Designing a minibinder against the maturation protein CcoH

The target is the cytochrome cbb3 oxidase maturation protein CcoH from Flavobacteriaceae.

Target sequence: MVMVVTMLADKGFDHDMVTTEYYKKELLFQQEIDAEQNAKNLGEIKGMKTTTGWAIEFPESIKETEFKGTVSLYRPSDKQLDFDLPIVLSGKYLLIPDNRLTDGRWDILITGTVDGQPFKYKESIIY

Starting binder sequence: QNENEEILKILIRALAKNLKKIKKMMESEGDDGDDEEVEQLEELYEVYQEQLERIKAKLERDHQ

Predicted structure:
């Protein structure tokens, strides 16, 4: 707690460096929370399997001209299959092509900005 | 059967727009030395183009 940290700092040993790293980690964690909340506020994101891969439908509140980001696909059973793509959003759809997708579990992470605001969305699927 | 066709038509429109957008993105990449990003876009373009042709061919066969 704060009083314990302050008392350790009075010993004059690396307090400023440890305190700085703590605040950096806390700031990064708050940024991720804000990004996830921004995604929830913008509306429901829905995914479906298609003939050519996995399609993610973005809510109407997200305009394609305002979105910039990256989609990352993680394969828990074989990390060598992990890949990421630049997001090319046309209308409300993001299309993840099937050429690198194998049957089974994938963890999908979308990160970026919508109109300059942080955006983070996570989804686990069975493909 | 008709549900699959409507999905295919949606994918055709989305893929066609994506191809145009990817071309614009590649044209806006100057000589900044980010060859890896341009290469990623080129690979995605070729994949989407192949998928578009695949769907168009399937839709034509279904109408015969």

All structures and outcomes described here are computed predictions, and none is a measurement.

The starting binder is the first baseline. In its first helix, Leu11 rests on the target's Thr50, while Asn18 touches target Val88 and hydrogen-bonds to the Ser90 backbone. What does L11R+N18D do? It is predicted to impair binding severely, and no reliable complex emerges. Charges may be poorly accommodated at these sites, though either change could be responsible.

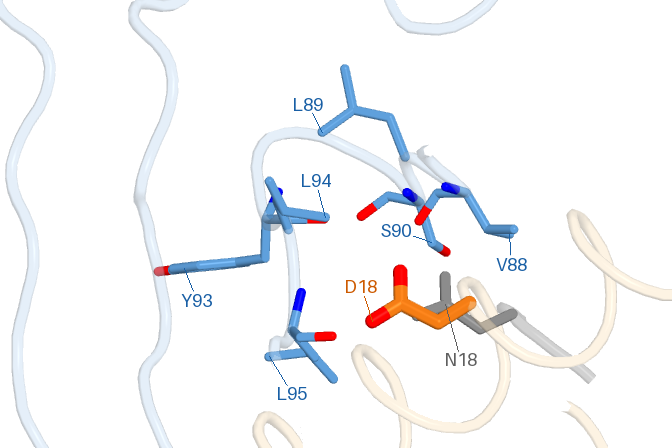
N18D near target Val88 and Ser90, overlaid on the earlier pose, with the old side chain gray, the new one orange and target residues blue. These views use one predicted model apiece and draw its polar contacts as dashes; the text follows the consensus of the predictions, so the two can differ.

How does L41I+L44N fare, given that these second-helix leucines lie against the target's Pro86 and Leu85, respectively? The pair is expected to reduce affinity greatly, leaving the binder's position uncertain. A polar asparagine probably covers this nonpolar strand poorly, and isoleucine's different branching may also matter.

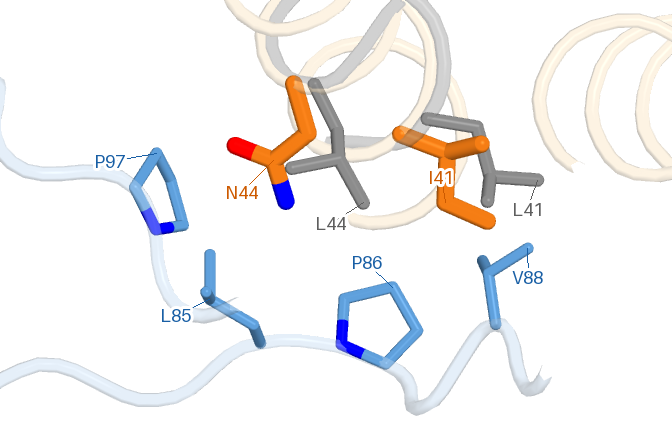
L44N and L41I near target Leu85 and Pro86, overlaid on the earlier pose.

What if N18Y+L41F puts aromatic rings where the binder meets the target's Val88, Ser90 and Pro86? A large predicted loss of affinity follows, with no dependable docking. One or both rings may be too bulky for the space.

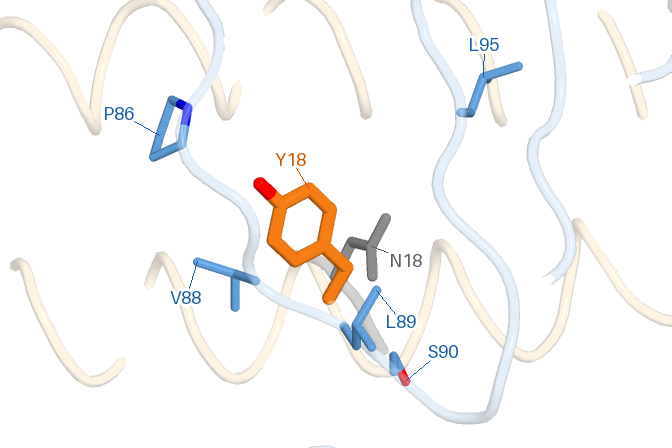
N18Y with target Val88, Ser90 and Leu95.

Binder Leu15 contacts the target's Leu95, and Leu41 its Pro86. What comes of L15F+L41F? This variant is predicted to impair binding badly and has no trustworthy pose. Both sites stay hydrophobic, so shape is the likelier problem. Phe41 is shared with the previous variant, but has not been tested alone.

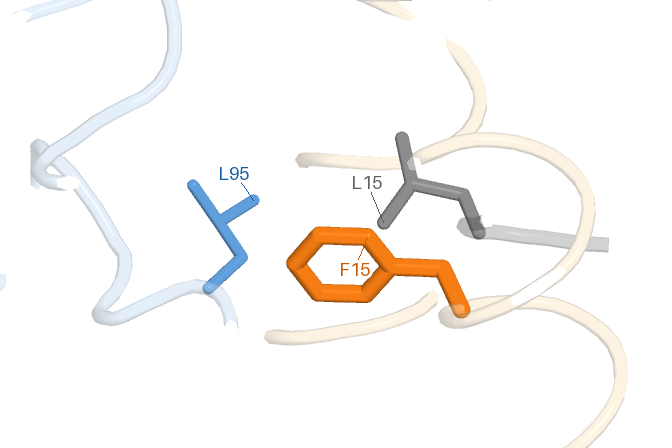
L15F beside target Leu95.

Binder Lys21 touches target Val88 and hydrogen-bonds to the Leu89 backbone; binder Arg54 bonds to the Thr51 backbone and forms a salt bridge with Asp98. What is the effect of K21E+R54I? It is expected to reduce affinity sharply, and the complex cannot be placed with confidence. Neither new side chain can supply those hydrogen bonds or pair with an aspartate, which may explain the loss.

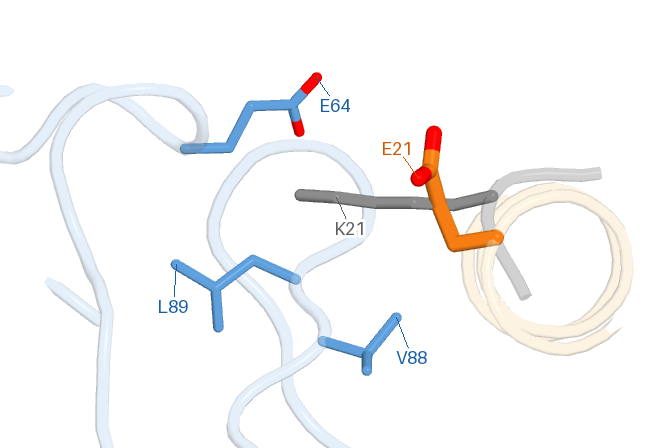
K21E with target Glu64, Val88 and Leu89.

What about K17R+N18L, where binder Lys17 lies against the target's Ser90 and Asn18 meets Val88 and the Ser90 backbone? The pair is predicted to improve binding and becomes the baseline. Arg17 forms a salt bridge with target Glu64, and Leu18 packs against target Val88 and Leu95. The new charge pair and nonpolar packing apparently outweigh the loss of Asn18's hydrogen bond and of binder Ile22's contact with Val88, although the two changes cannot be credited separately.

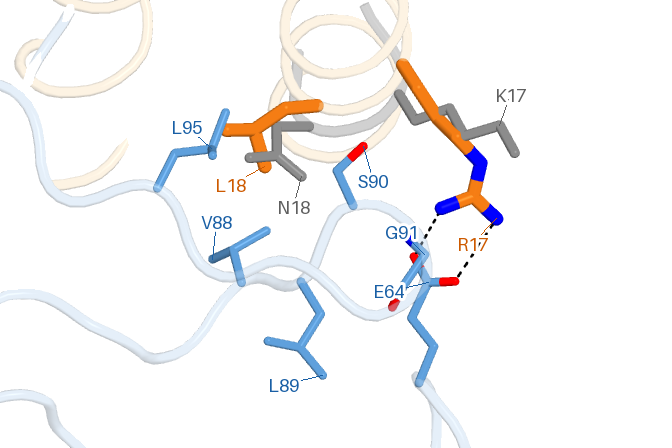
N18L and K17R with target Glu64, Val88, Ser90 and Leu95.

Binder Lys21 now also pairs with the target's Glu64, while Arg54 still holds Thr51 and Asp98. How does K21V+R54H compare? It is expected to reduce affinity drastically, with no credible binding arrangement. Valine is uncharged and histidine is short and mostly neutral, so both salt bridges are probably forfeited.

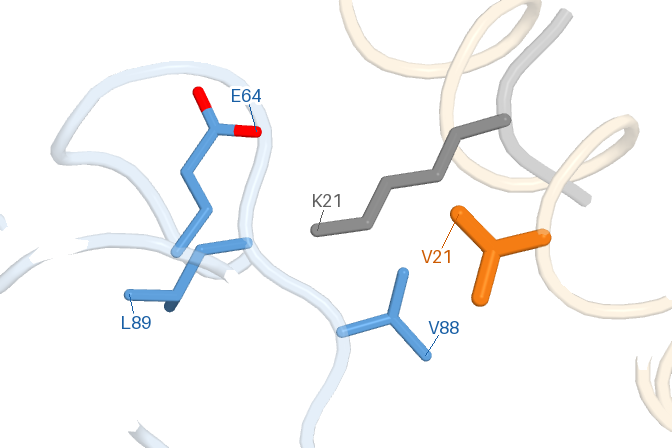
K21V with target Glu64, Val88 and Leu89.

In the second helix, binder Gln40 touches the target's Pro86, and Tyr48 rests on Pro97 while hydrogen-bonding to the Leu95 backbone. What follows from Q40Y+Y48W? The variant is predicted to impair binding heavily and yields no reliable pose. Tryptophan lacks the tyrosine hydroxyl that presumably makes that bond, and either larger side chain could crowd the strands.

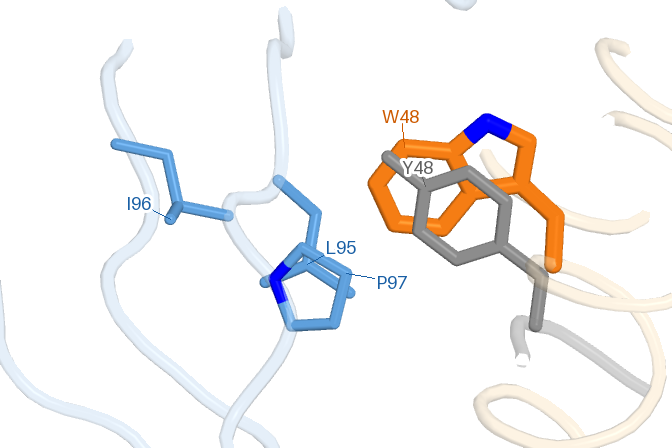
Y48W beside target Leu95, Ile96 and Pro97.

Binder Ala14 makes a backbone hydrogen bond to target Ser90. Binder Gln51 touches the target's Thr52 and Pro97 and hydrogen-bonds to Asp98 and the Thr52 backbone. Where does A14I+Q51M lead? It is expected to reduce affinity, though less drastically than the preceding variant. Ile14 keeps its bond and adds packing on target Ser90 and Tyr93. Met51 lies against Thr52, Pro97 and Asp98 but makes neither of glutamine's hydrogen bonds, the likelier cost.

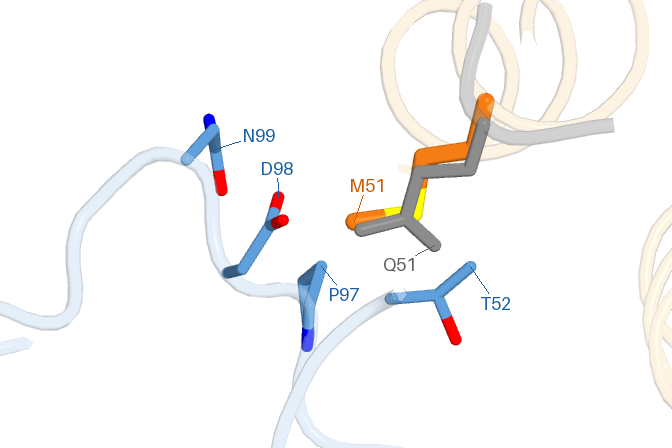
Q51M with target Thr52, Pro97 and Asp98.

Binder Val47 sits against the target's Pro97 and Asn99, one helical turn from Gln51 and its bonds to Thr52 and Asp98. What does V47D+Q51M bring? Predicted affinity falls steeply, and the docking is uncertain. Losing glutamine's hydrogen bonds may again contribute, but this pair cannot show how aspartate would behave with Gln51 intact.

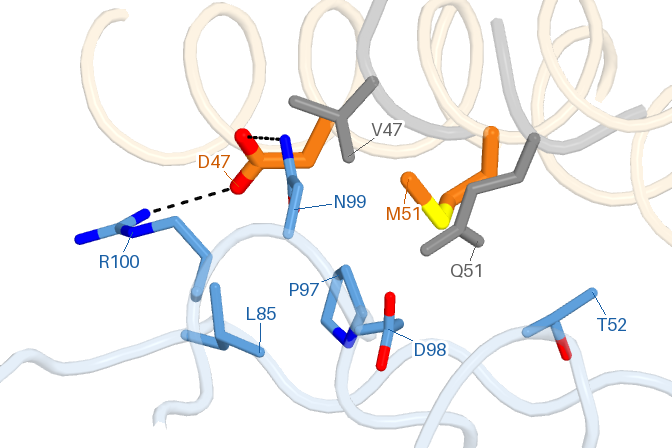
Q51M and V47D with target Thr52, Pro97, Asp98, Asn99 and Arg100.

What happens with L11Q+Y48E, which replaces the binder's contact with target Thr50 and its ring against Pro97 and the Leu95 backbone? It is predicted to impair binding greatly, without a convincing complex. Both changes give up nonpolar surface, and glutamate cannot ordinarily donate a hydrogen bond to a backbone carbonyl, so either could be costly.

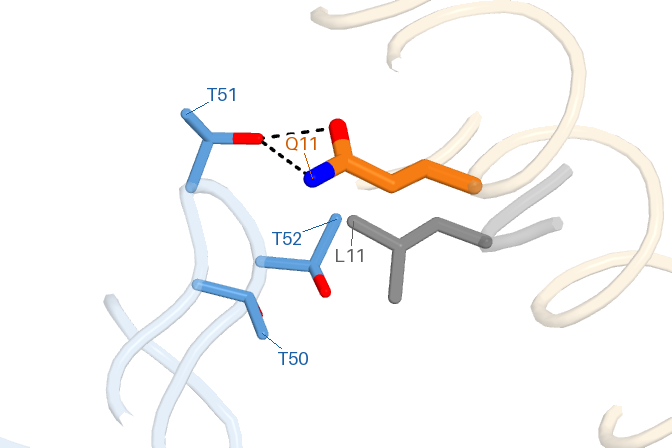
L11Q with target Thr50, Thr51 and Thr52.

With K21N+R54Q, neutral amides replace the binder's partners for target Glu64 and Asp98. How does this variant do? It is expected to reduce affinity substantially. Asn21 retains the bond to the target's Leu89 backbone but loses Glu64, and Gln54 finds no lasting partner. Binder Gln51 also loses its bond to Asp98, and new contacts near target Asp84, Pro86 and Val88 do not compensate. Polarity alone seems insufficient, with charge and reach needed at one or both positions.

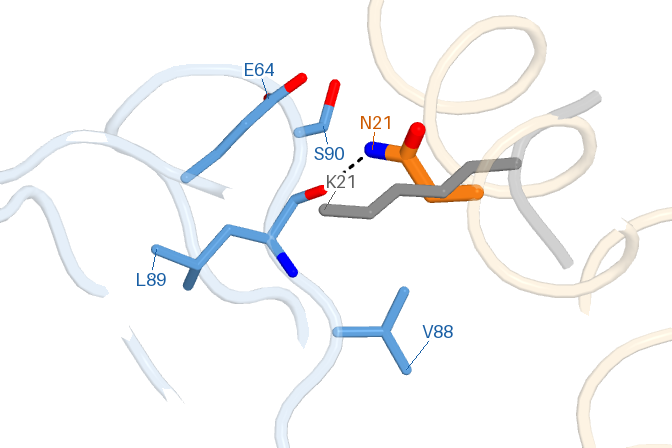
K21N with target Glu64, Val88 and Leu89.

Binder Ala14 bonds through its backbone to the target's Ser90, and Arg17 pairs with Glu64. What is the result of A14K+R17I? The pair is predicted to impair binding severely, and no pose is well supported. Isoleucine cannot form the salt bridge, while lysine may bring a charge into a largely uncharged site.

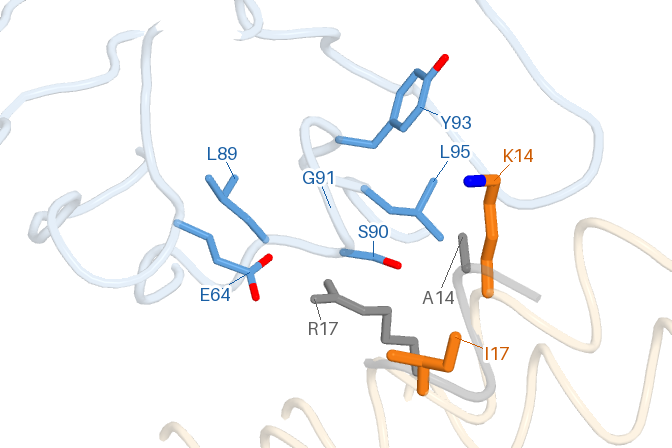
A14K and R17I with target Glu64, Ser90 and Tyr93.

What about A14I+E37L, which alters the small binder residue beside target Ser90 and a second-helix glutamate with no stable target contact? This variant is expected to enhance affinity and becomes the baseline. Ile14 again packs on the target's Ser90 and Tyr93, and Leu37 reaches Pro86. Binder Leu18 and Ile22 gain contacts along the target loop from Val88 to Ser90, while Lys21 loses its backbone bond there. Broader nonpolar coverage probably helps, and the result suggests that Met51 was the burden in A14I+Q51M.

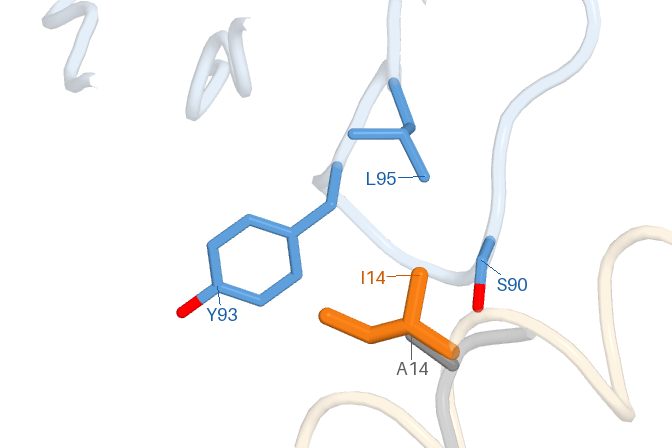
A14I with target Ser90, Tyr93 and Leu95.

Binder Ile14 now covers the target's Ser90 and Tyr93, next to Leu15 on target Leu95. How does I14A+L15E turn out? It is predicted to impair binding strongly, leaving no dependable pose. Earlier baselines docked with Ala14, so a glutamate facing the hydrophobic Leu95 is the stronger suspect.

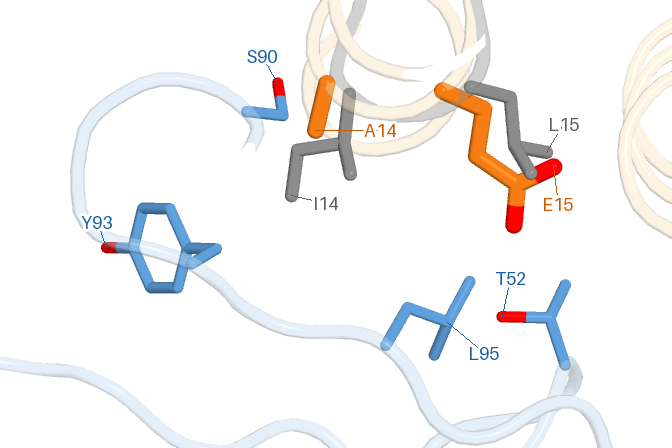
I14A and L15E near target Tyr93 and Leu95, overlaid on the earlier pose.

Binder Gln40 lies on the target's Pro86, and Gln51 hydrogen-bonds to Thr52 and Asp98. What does Q40E+Q51M do? A large drop in affinity is expected. Glu40 only grazes Pro86, and Met51 touches Thr52 and Pro97 without hydrogen bonds. Binder Leu37 also loses Pro86, and Leu44 loses Pro97. The second helix appears less well seated, and Met51 has now accompanied a loss with three different partner changes.

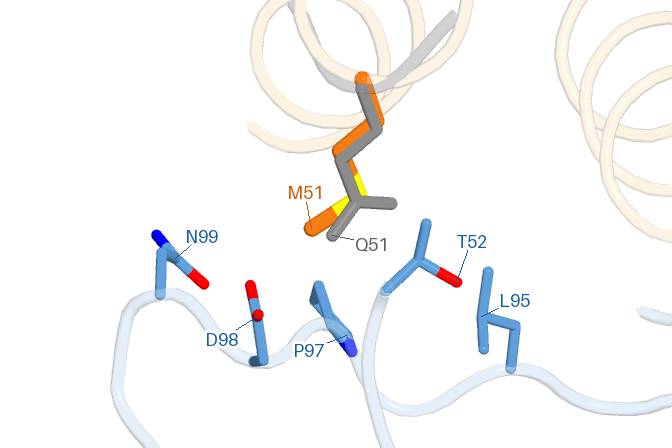
Q51M with target Thr52, Pro97 and Asp98.

Binder Arg17 meets the target's Glu64 and Ser90, while Tyr48 packs on Leu95 and Pro97 and bonds to the Leu95 backbone. What comes of R17Q+Y48R? It is predicted to impair binding markedly, and the binder has no reliable placement. Glutamine gives up the charge pair, and a flexible, charged arginine is probably a poor substitute for a ring on this nonpolar patch.

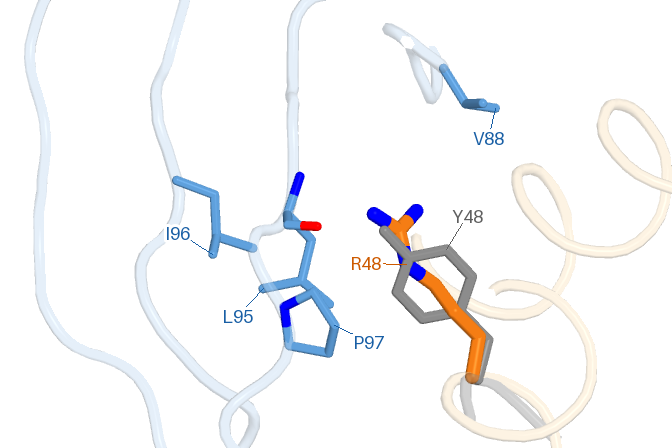
Y48R near target Leu95 and Pro97, overlaid on the earlier pose.

Binder Ile7 has no persistent target contact in this baseline, and Val47 touches the target's Pro97 and Asn99. How does I7Y+V47D fare? It is expected to enhance affinity, and both changes are kept. Tyr7 hydrogen-bonds to the target's Thr51 backbone. Asp47 preserves valine's contacts and adds a hydrogen bond to Asn99 and a salt bridge with Arg100. Binder Leu11 and Leu15 settle onto target Thr52, while Gln51 trades its earlier hydrogen bonds for one to Asn99. The new polar links plausibly explain the gain, and Asp47 is evidently acceptable in this setting, which retains Gln51.

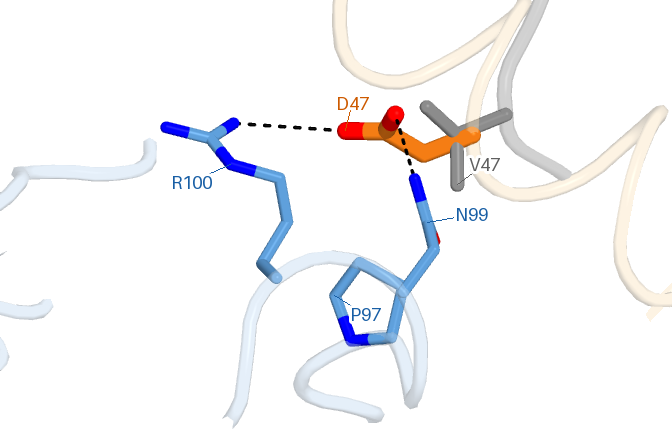
V47D with target Pro97, Asn99 and Arg100.

This last baseline is the best design overall, carrying I7Y+A14I+K17R+N18L+E37L+V47D. Its modelled interface is confident, and it is predicted to bind far better than the starting design.

Final binder sequence: QNENEEYLKILIRILARLLKKIKKMMESEGDDGDDELVEQLEELYEDYQEQLERIKAKLERDHQ

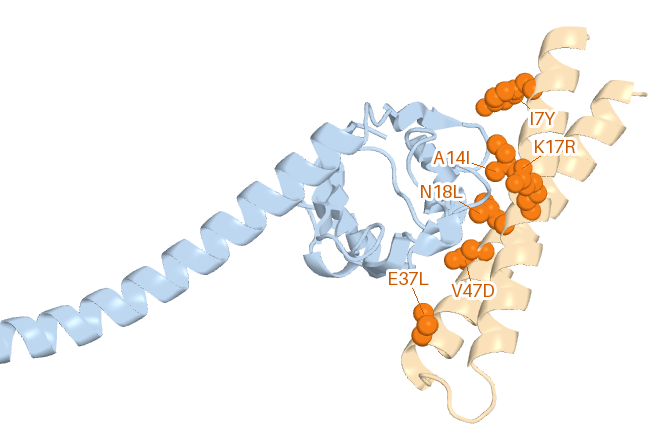
The final complex, with the target pale blue, the binder pale orange and side chains that differ from the start as orange spheres.

What, then, does this target want from a binder? The predictions favor aliphatic side chains over its strands and the loop between them: binder Ile14 on target Tyr93, Leu18 on Val88 and Leu95, and Leu37, Leu41 and Leu44 around Pro86. Binder Leu11 and Leu15 cover target Thr52, and Tyr48 offers both packing and a backbone hydrogen bond at Leu95.

Around that core, the predictions favor matched charges: binder Lys21 for target Glu64, Arg54 for Asp98, and Asp47 for Arg100. They also favor side chains able to hydrogen-bond at binder positions 7 and 51, tyrosine and glutamine here. Binder Arg17 belongs to the preferred design too, although it ends up against target Ser90 without its earlier salt bridge.

The predictions argue against polar or charged replacements for binder leucines 11, 15 and 44, aromatic rings at 15, 18 and 41, methionine at 51, and giving up Tyr48 or the positive charges at 17, 21 and 54. Because every variant carries two changes, these preferences are inferred from pairs and are less certain for any single position.